Designing an antibody against polysialic acid O-acetyltransferase

The target is bacterial polysialic acid O-acetyltransferase: MEVVILNNLIKDAKYLDIKSAPVVIEDHVWIGFNVAILKRVTIGKVAIIGAGSVVTQDVEPFTVVAGNPAKIIKRL

The starting antibody Fv, numbered sequentially along each chain, is: VH: QVQLQESGPGLVKPSQTLSLTCSFSGFEFIYLAIKLGWIRQPSGKGLEWLAYINVDDDTSYNPSLKSRLTISKDTSKNQVSLKITSVTAADTAVYFCARAKFNNLDYWGQGTLVTVSS VL: DIQMTQSTSSLSASVGDRVTITCRASQRIENLLAWYQQKPGKAVKLLIYYASTLQSGVPSRFSGSGSGTDYTLTISSLQQEDFATYFCQQHYSSPITFGQGTKLEIK

This is the structural model for those sequences.
Amino acid sequence: MEVVILNNLIKDAKYLDIKSAPVVIEDHVWIGFNVAILKRVTIGKVAIIGAGSVVTQDVEPFTVVAGNPAKIIKRL
Amino acid sequence: QVQLQESGPGLVKPSQTLSLTCSFSGFEFIYLAIKLGWIRQPSGKGLEWLAYINVDDDTSYNPSLKSRLTISKDTSKNQVSLKITSVTAADTAVYFCARAKFNNLDYWGQGTLVTVSS
Amino acid sequence: DIQMTQSTSSLSASVGDRVTITCRASQRIENLLAWYQQKPGKAVKLLIYYASTLQSGVPSRFSGSGSGTDYTLTISSLQQEDFATYFCQQHYSSPITFGQGTKLEIK
Repeated sequence: MEVVILNNLIKDAKYLDIKSAPVVIEDHVWIGFNVAILKRVTIGKVAIIGAGSVVTQDVEPFTVVAGNPAKIIKRL
Repeated sequence: QVQLQESGPGLVKPSQTLSLTCSFSGFEFIYLAIKLGWIRQPSGKGLEWLAYINVDDDTSYNPSLKSRLTISKDTSKNQVSLKITSVTAADTAVYFCARAKFNNLDYWGQGTLVTVSS
Repeated sequence: DIQMTQSTSSLSASVGDRVTITCRASQRIENLLAWYQQKPGKAVKLLIYYASTLQSGVPSRFSGSGSGTDYTLTISSLQQEDFATYFCQQHYSSPITFGQGTKLEIK
């Protein structure tokens, strides 16, 4: 099990090299400070990840998640 | 370019097992949000979801058919297969292979007709 | 199981018309609804997902709207290539289910 740790805000997944990356981050995703994301997880478009979260499962588009493990807070 | 191609027997006798294969290409099957699956459509009728499988062999089945369905994959051949046991005339349909991303079916094969007849 | 109902099984229209196709869920599905286009002899095509998001490569004359249990697909100015059968689909709860389809025919 491999983990990608993102310590900076990311606003456009197109700036990551998705062909070789273990994590997919789609367009217009907002990721809070100090988030860990498991390998092979996809963060869907317009999703919001709360700061300090550990994302262990895919995040559907238009969804706000937070916590360790991250869980759905609300749908946008 | 994502491509999906179904292959099936065309004709199957009642009580036999129906086996279908889907060959896929044009994407990496390594991400958990991507599933491959089967949908069927009897003539002149609606679509019925049958099964999904993801890269980790996590499977899900339509509960109305679950006891008769088996989905599997062979990643070295880029193939996904479906078996339906104990077929009847009610299993006559066009069978589609499809890719799902977050359960939205963004690519479909053109379908293969299977007829169950004695 | 969530039943998806498309109350109109066929609809006649002319090129240039504005067409709406409706879909009703048996319970709230939180916009987890997709629209598909099916033509004989061709692969099924995803048009709209999450109720209103247009799939890449789909013409902008297609749009989706709705919430709760009631959803619509709109074609703002019908083209010759738009004559097809249209299905809605929910993925709010397993099993995923489809509407029975609305066939759009030449008037």

All structures and binding effects here come from computation, not measurement.

What happens with heavy-chain F102W and light-chain Y49F together? F102, in CDR-H3, rests against target T42, G44 and the stretch from D58 to P61, while Y49, in the framework, only grazes target K45.

Prediction: The variant is inferior by the score to the starting design, which remains the reference. It cannot be placed reliably on the target, so its contacts are unknown. Tryptophan may be too large for the site, but the two mutations cannot be judged separately.

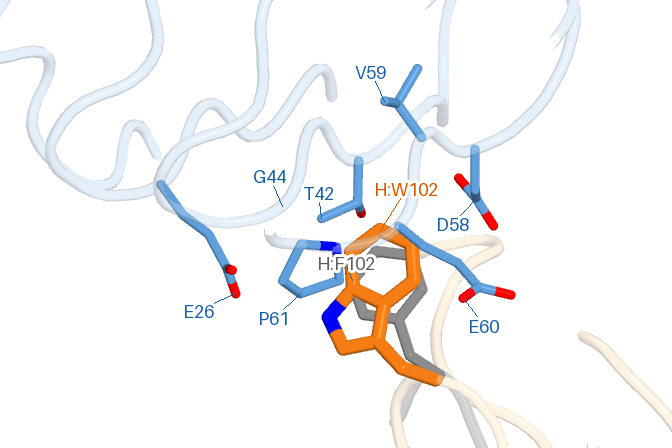
Heavy-chain F102W near target T42, G44 and D58 to P61, with the old side chain gray, the new one orange and target residues blue. Here and below, any dashes link polar atoms that lie close in one sampled model; the text follows the consensus of the predictions, so the two can differ.

Does light-chain H91K help? The histidine, in CDR-L3, makes a hydrogen bond to target E60.

Prediction: The modelled interaction is about the same, and the reference stays. Lysine forms a salt bridge with E60, but the cost of drawing both charges out of water may cancel the added attraction.

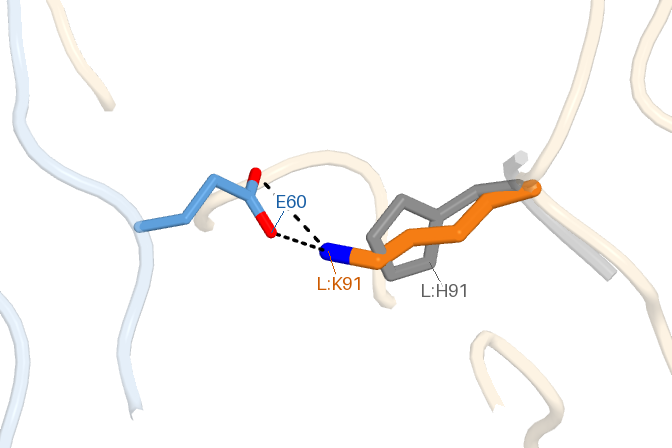
Light-chain H91K beside target E60.

What about heavy-chain D56Q with light-chain Y50F? D56, in CDR-H2, forms a salt bridge with target R40. Y50, in CDR-L2, hydrogen-bonds to target E60 and lies against target P61 and F62.

Prediction: The score hardly changes, and neither mutation is kept. Q56 just brushes R40, and F50 retains only the F62 contact. Elsewhere, heavy-chain E28 gains a salt bridge with target K19, though it also nears the like-charged target D17, and the backbone of heavy-chain I30 hydrogen-bonds to R40. Gains and losses may balance.

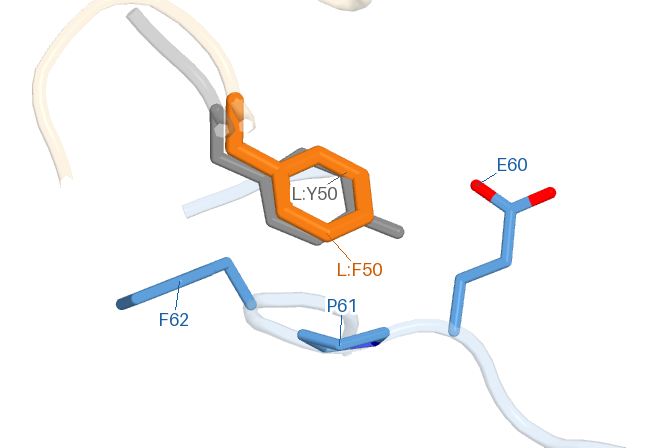
Light-chain Y50F with target E60, P61 and F62.

How does CDR-H1 respond to heavy-chain L32R and A33P? L32 leans on target R40 and shares a backbone-to-backbone hydrogen bond with it. A33 touches target D58 and hydrogen-bonds to it through its own backbone.

Prediction: The modelled interaction gets much stronger, and this variant becomes the reference. R32 hydrogen-bonds to the backbone of R40, despite their like charges, and lies against D58, forming a salt bridge. P33 sits against target T42 and D58. Meanwhile, heavy-chain F102 loses contact with D58, and light-chain Y50 loses its bond to target E60. Arginine plausibly gives the acidic D58 a better partner while proline stiffens the loop, though their shares of the gain are unresolved.

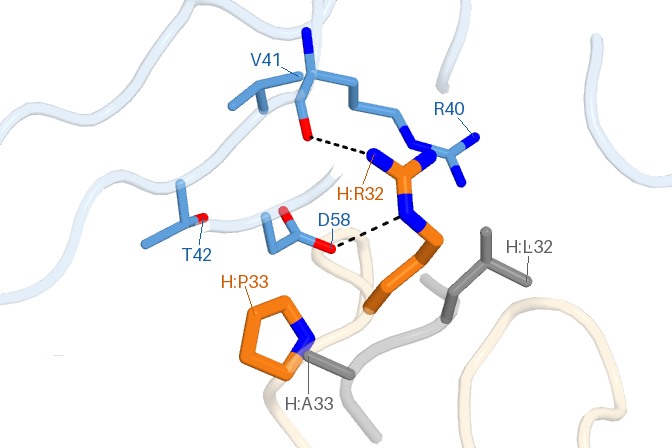
Heavy-chain L32R and A33P among target R40, V41, T42 and D58.

What do heavy-chain D56F and light-chain T53D do to this reference? D56 still pairs with target R40, and T53, in CDR-L2, lightly contacts target K45 and F62.

Prediction: The pair is predicted to weaken binding greatly and is dropped. The antibody shifts, with F56 lying against R40 and bonding to it through the backbone, and D53 grazing target R75. Heavy-chain Y31 gains a hydrogen bond to target E26, and heavy-chain D58 pairs with R40. However, heavy-chain K101 loses its salt bridge with E26, and heavy-chain P33 leaves target D58. The rearrangement seems to cost more than it returns.

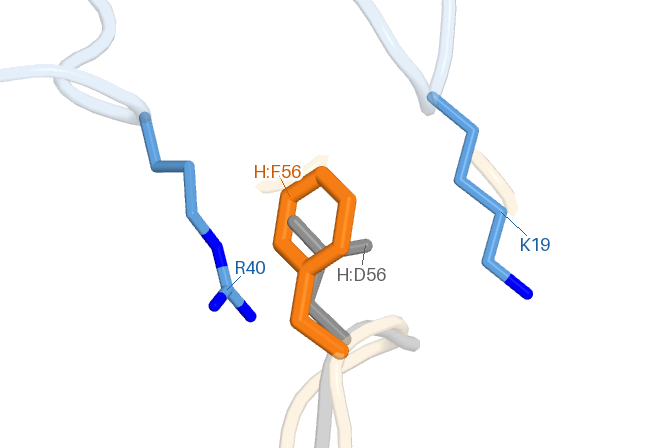
Heavy-chain D56F near target K19 and R40, with the reference overlaid on the variant's pose.

How does heavy-chain D56W fare alone? It replaces the acidic partner of target R40 with a large aromatic group.

Prediction: By the score it is far inferior, so D56 stays. Tryptophan settles against target P22 and R40, and the antibody moves again. Despite new hydrogen bonds elsewhere, heavy-chain K101 loses its salt bridge with target E26 and heavy-chain F102 leaves target T42. Since the earlier glutamine variant gives up the R40 salt bridge at no net cost, aromatic bulk is the likelier problem, although that comparison involves other mutations.

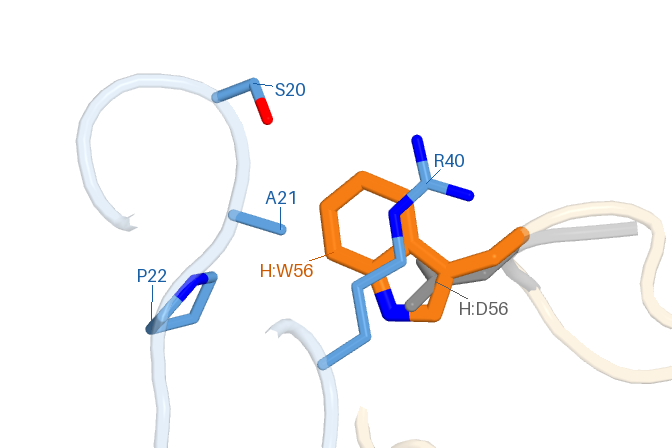
Heavy-chain D56W near target S20, A21, P22 and R40, with the reference overlaid on the variant's pose.

What follows from heavy-chain Y31W with light-chain Y49F? Y31, in CDR-H1, rests on target V24, and Y49 has only a faint contact with target K45.

Prediction: The modelled interaction gets much weaker, and the reference stands. In a shifted pose, W31 meets target T42 and F49 has no lasting contact. The light chain gains contacts with target I72, K74 and R75, but heavy-chain K101 loses its pairing with target E26, and heavy-chain F102 leaves target T42 and G44. The larger ring at position 31 may be pushing CDR-H3 off its site.

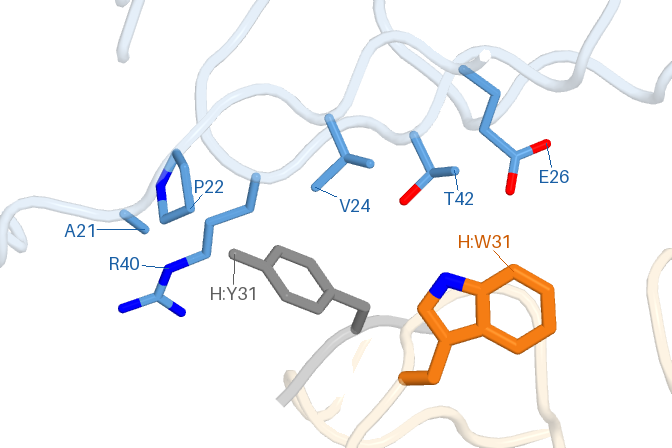
Heavy-chain Y31W with target P22, V24, E26, R40 and T42.

What if heavy-chain R32Y and V55W come together? R32 links target D58 and the backbone of target R40, whereas V55, in CDR-H2, makes no consistent target contact.

Prediction: This variant is far inferior by the score and is set aside. No dependable pose emerges. Tyrosine cannot reproduce arginine's salt bridge, which is a plausible cause, but the added tryptophan could also contribute.

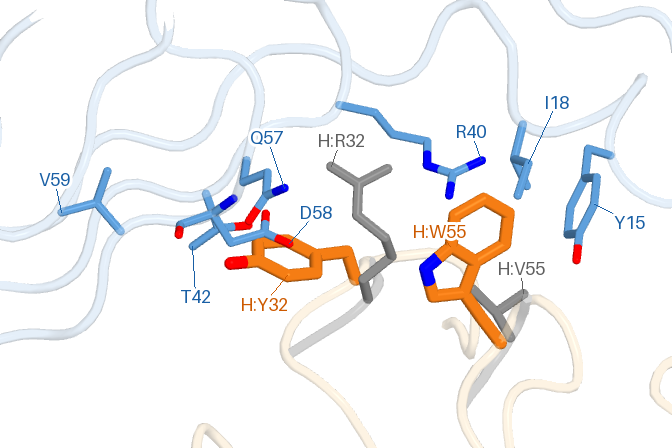
Heavy-chain R32Y and V55W, overlaid on the reference pose near target R40, T42 and D58.

How do two aliphatic residues, from heavy-chain Y31L and R32I, suit CDR-H1? They replace the ring on target V24 and the arginine that holds target R40 and D58.

Prediction: Binding is predicted to weaken sharply, and neither is adopted. The model finds no trustworthy placement. Suspicion again falls on position 32, since isoleucine has neither the charge nor the reach of arginine.

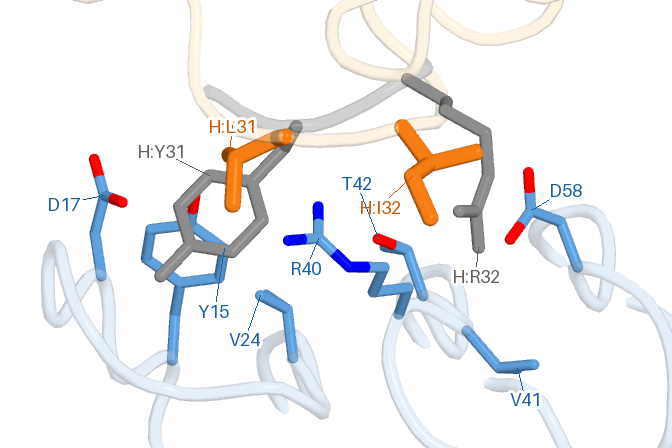
Heavy-chain Y31L and R32I near target V24, R40, T42 and D58.

What about exchanging two tyrosines through heavy-chain Y31V and light-chain Y50I? Y31 contacts target V24, and Y50 lies against target P61 and F62.

Prediction: The variant is superior by the score and becomes the reference. V31 only skims target V24 and T42, while I50 keeps both P61 and F62. The contacts do not readily explain the gain. With the hydrogen bond from Y50 to target E60 already gone, a compact nonpolar residue may suffice there, but either mutation could be responsible.

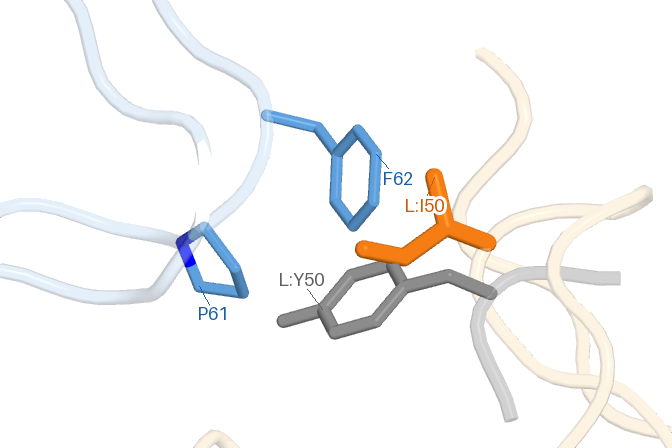
Light-chain Y50I beside target P61 and F62.

How do heavy-chain P33R and light-chain I50V affect the interface? P33 fits against target T42 and D58, and I50 against target P61 and F62.

Prediction: Together they are predicted to weaken binding greatly, so P33 and I50 remain. The pose is too uncertain to read. Although D58 is acidic, heavy-chain R32 already pairs with it, and a second arginine may crowd the site while sacrificing proline's rigidity. The shorter valine may cost something too.

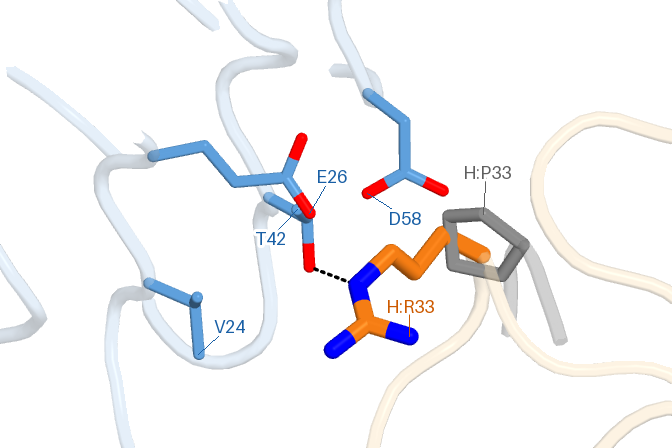
Heavy-chain P33R near target V24, E26, T42 and D58.

What comes of heavy-chain V55A with light-chain L32Y? V55 now brushes target R40, and this leucine, in CDR-L1, leans on target R75.

Prediction: The modelled interaction gets weaker, leaving the reference in place. A55 still brushes R40. Y32 contacts target E60 and R75 and hydrogen-bonds to the latter, but light-chain E30 loses its salt bridge with R75. The new bond may be displacing a more valuable charge pair.

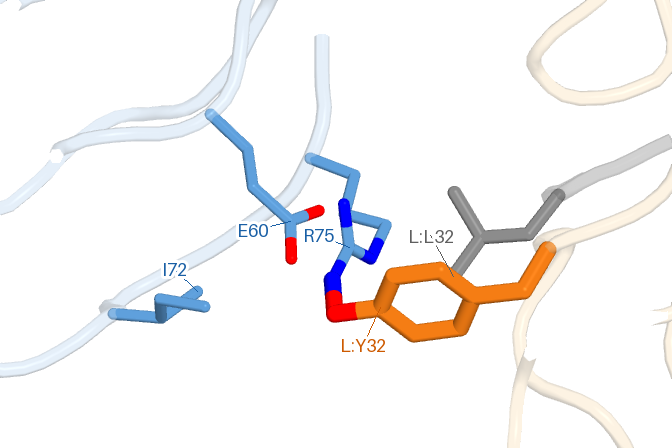
Light-chain L32Y with target E60, I72 and R75.

Does light-chain T53R make a difference alone? In the current reference, the threonine sits against target F62.

Prediction: This mutation is predicted to strengthen binding and joins the reference. R53 keeps the F62 contact and adds a hydrogen bond to the backbone of target L76, while light-chain I50 loses touch with target P61. Arginine's length probably lets it lie along the aromatic ring and still reach a backbone oxygen beyond threonine's range.

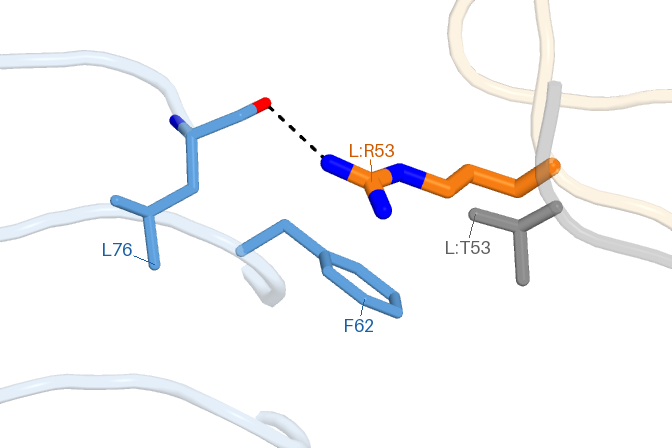
Light-chain T53R beside target F62 and L76.

Where do heavy-chain V55I and light-chain Y49V lead? V55 has a marginal contact with target R40, and Y49 now rests on target F62.

Prediction: The result is inferior by the score and is not kept. I55 remains at the fringe of R40, while V49 makes no lasting target contact. Losing the aromatic contact with F62 is the likelier cause.

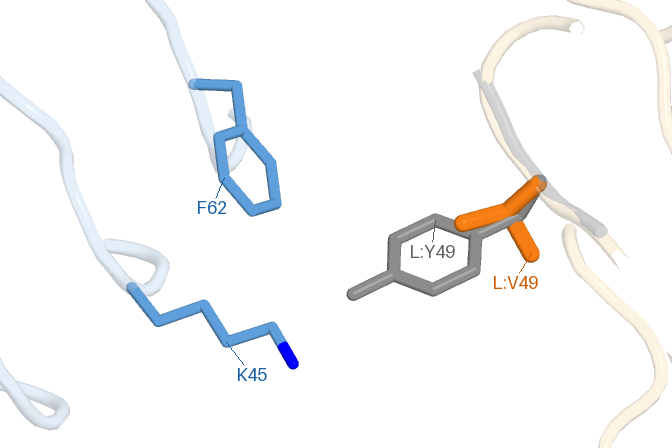
Light-chain Y49V near target K45 and F62.

What does heavy-chain R32Y do by itself? The arginine still pairs with target D58 and hydrogen-bonds to the backbone of target R40.

Prediction: The modelled interaction gets far weaker, and R32 stays. There is no reliable pose to inspect, but here the loss belongs to one mutation. Together with the leucine and isoleucine designs, it suggests that this position needs a long, positively charged hydrogen-bond donor.

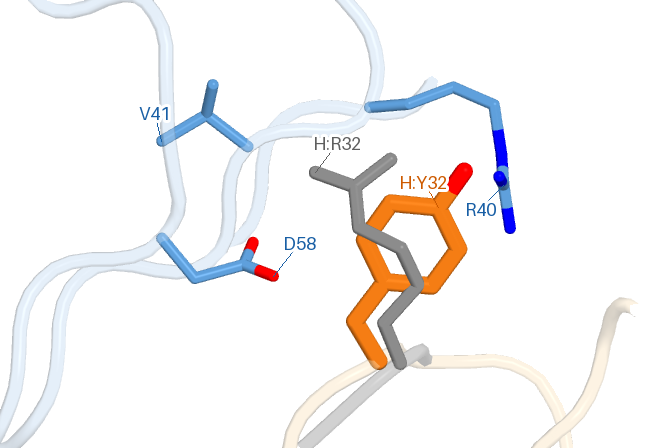
Heavy-chain R32Y, overlaid on the reference pose near target R40, V41 and D58.

The best design overall carries heavy-chain Y31V, L32R and A33P with light-chain Y50I and T53R. It is far superior to the start by the score, and its interface is modelled with confidence.

Its sequence is: VH: QVQLQESGPGLVKPSQTLSLTCSFSGFEFIVRPIKLGWIRQPSGKGLEWLAYINVDDDTSYNPSLKSRLTISKDTSKNQVSLKITSVTAADTAVYFCARAKFNNLDYWGQGTLVTVSS VL: DIQMTQSTSSLSASVGDRVTITCRASQRIENLLAWYQQKPGKAVKLLIYIASRLQSGVPSRFSGSGSGTDYTLTISSLQQEDFATYFCQQHYSSPITFGQGTKLEIK

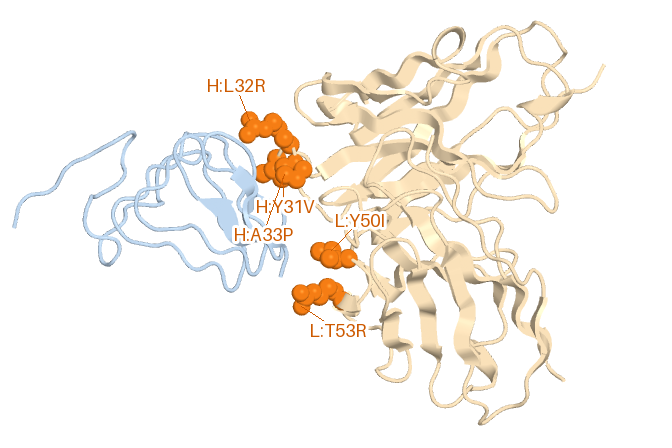
The whole final complex, with the target pale blue, the antibody pale orange and side chains that differ from the start as orange spheres.

Against this target, the predictions favor matched charges around a few snug nonpolar contacts. On the heavy chain, they favor arginine at 32 to span target D58 and the R40 backbone, with proline at 33 against target T42 and D58. Heavy-chain D56 and K101 supply opposite charges to target R40 and E26, and heavy-chain F102 covers target T42, G44 and V59 to P61.

On the light chain, they favor surrounding target F62 with an aromatic residue at 49, a nonpolar one such as isoleucine at 50, and an arginine at 53 that reaches the backbone of target L76. Acidic E30 and nonpolar L32 of the light chain hold target R75.

The predictions argue against replacing heavy-chain R32 or putting bulky aromatics at heavy-chain 56. Less certainly, because these mutations come in pairs, they disfavor tryptophan at heavy-chain 31 or 102, arginine at heavy-chain 33, tyrosine at light-chain 32 and a small residue at light-chain 49. A new contact is unlikely to pay if it shifts the antibody and breaks an existing salt bridge.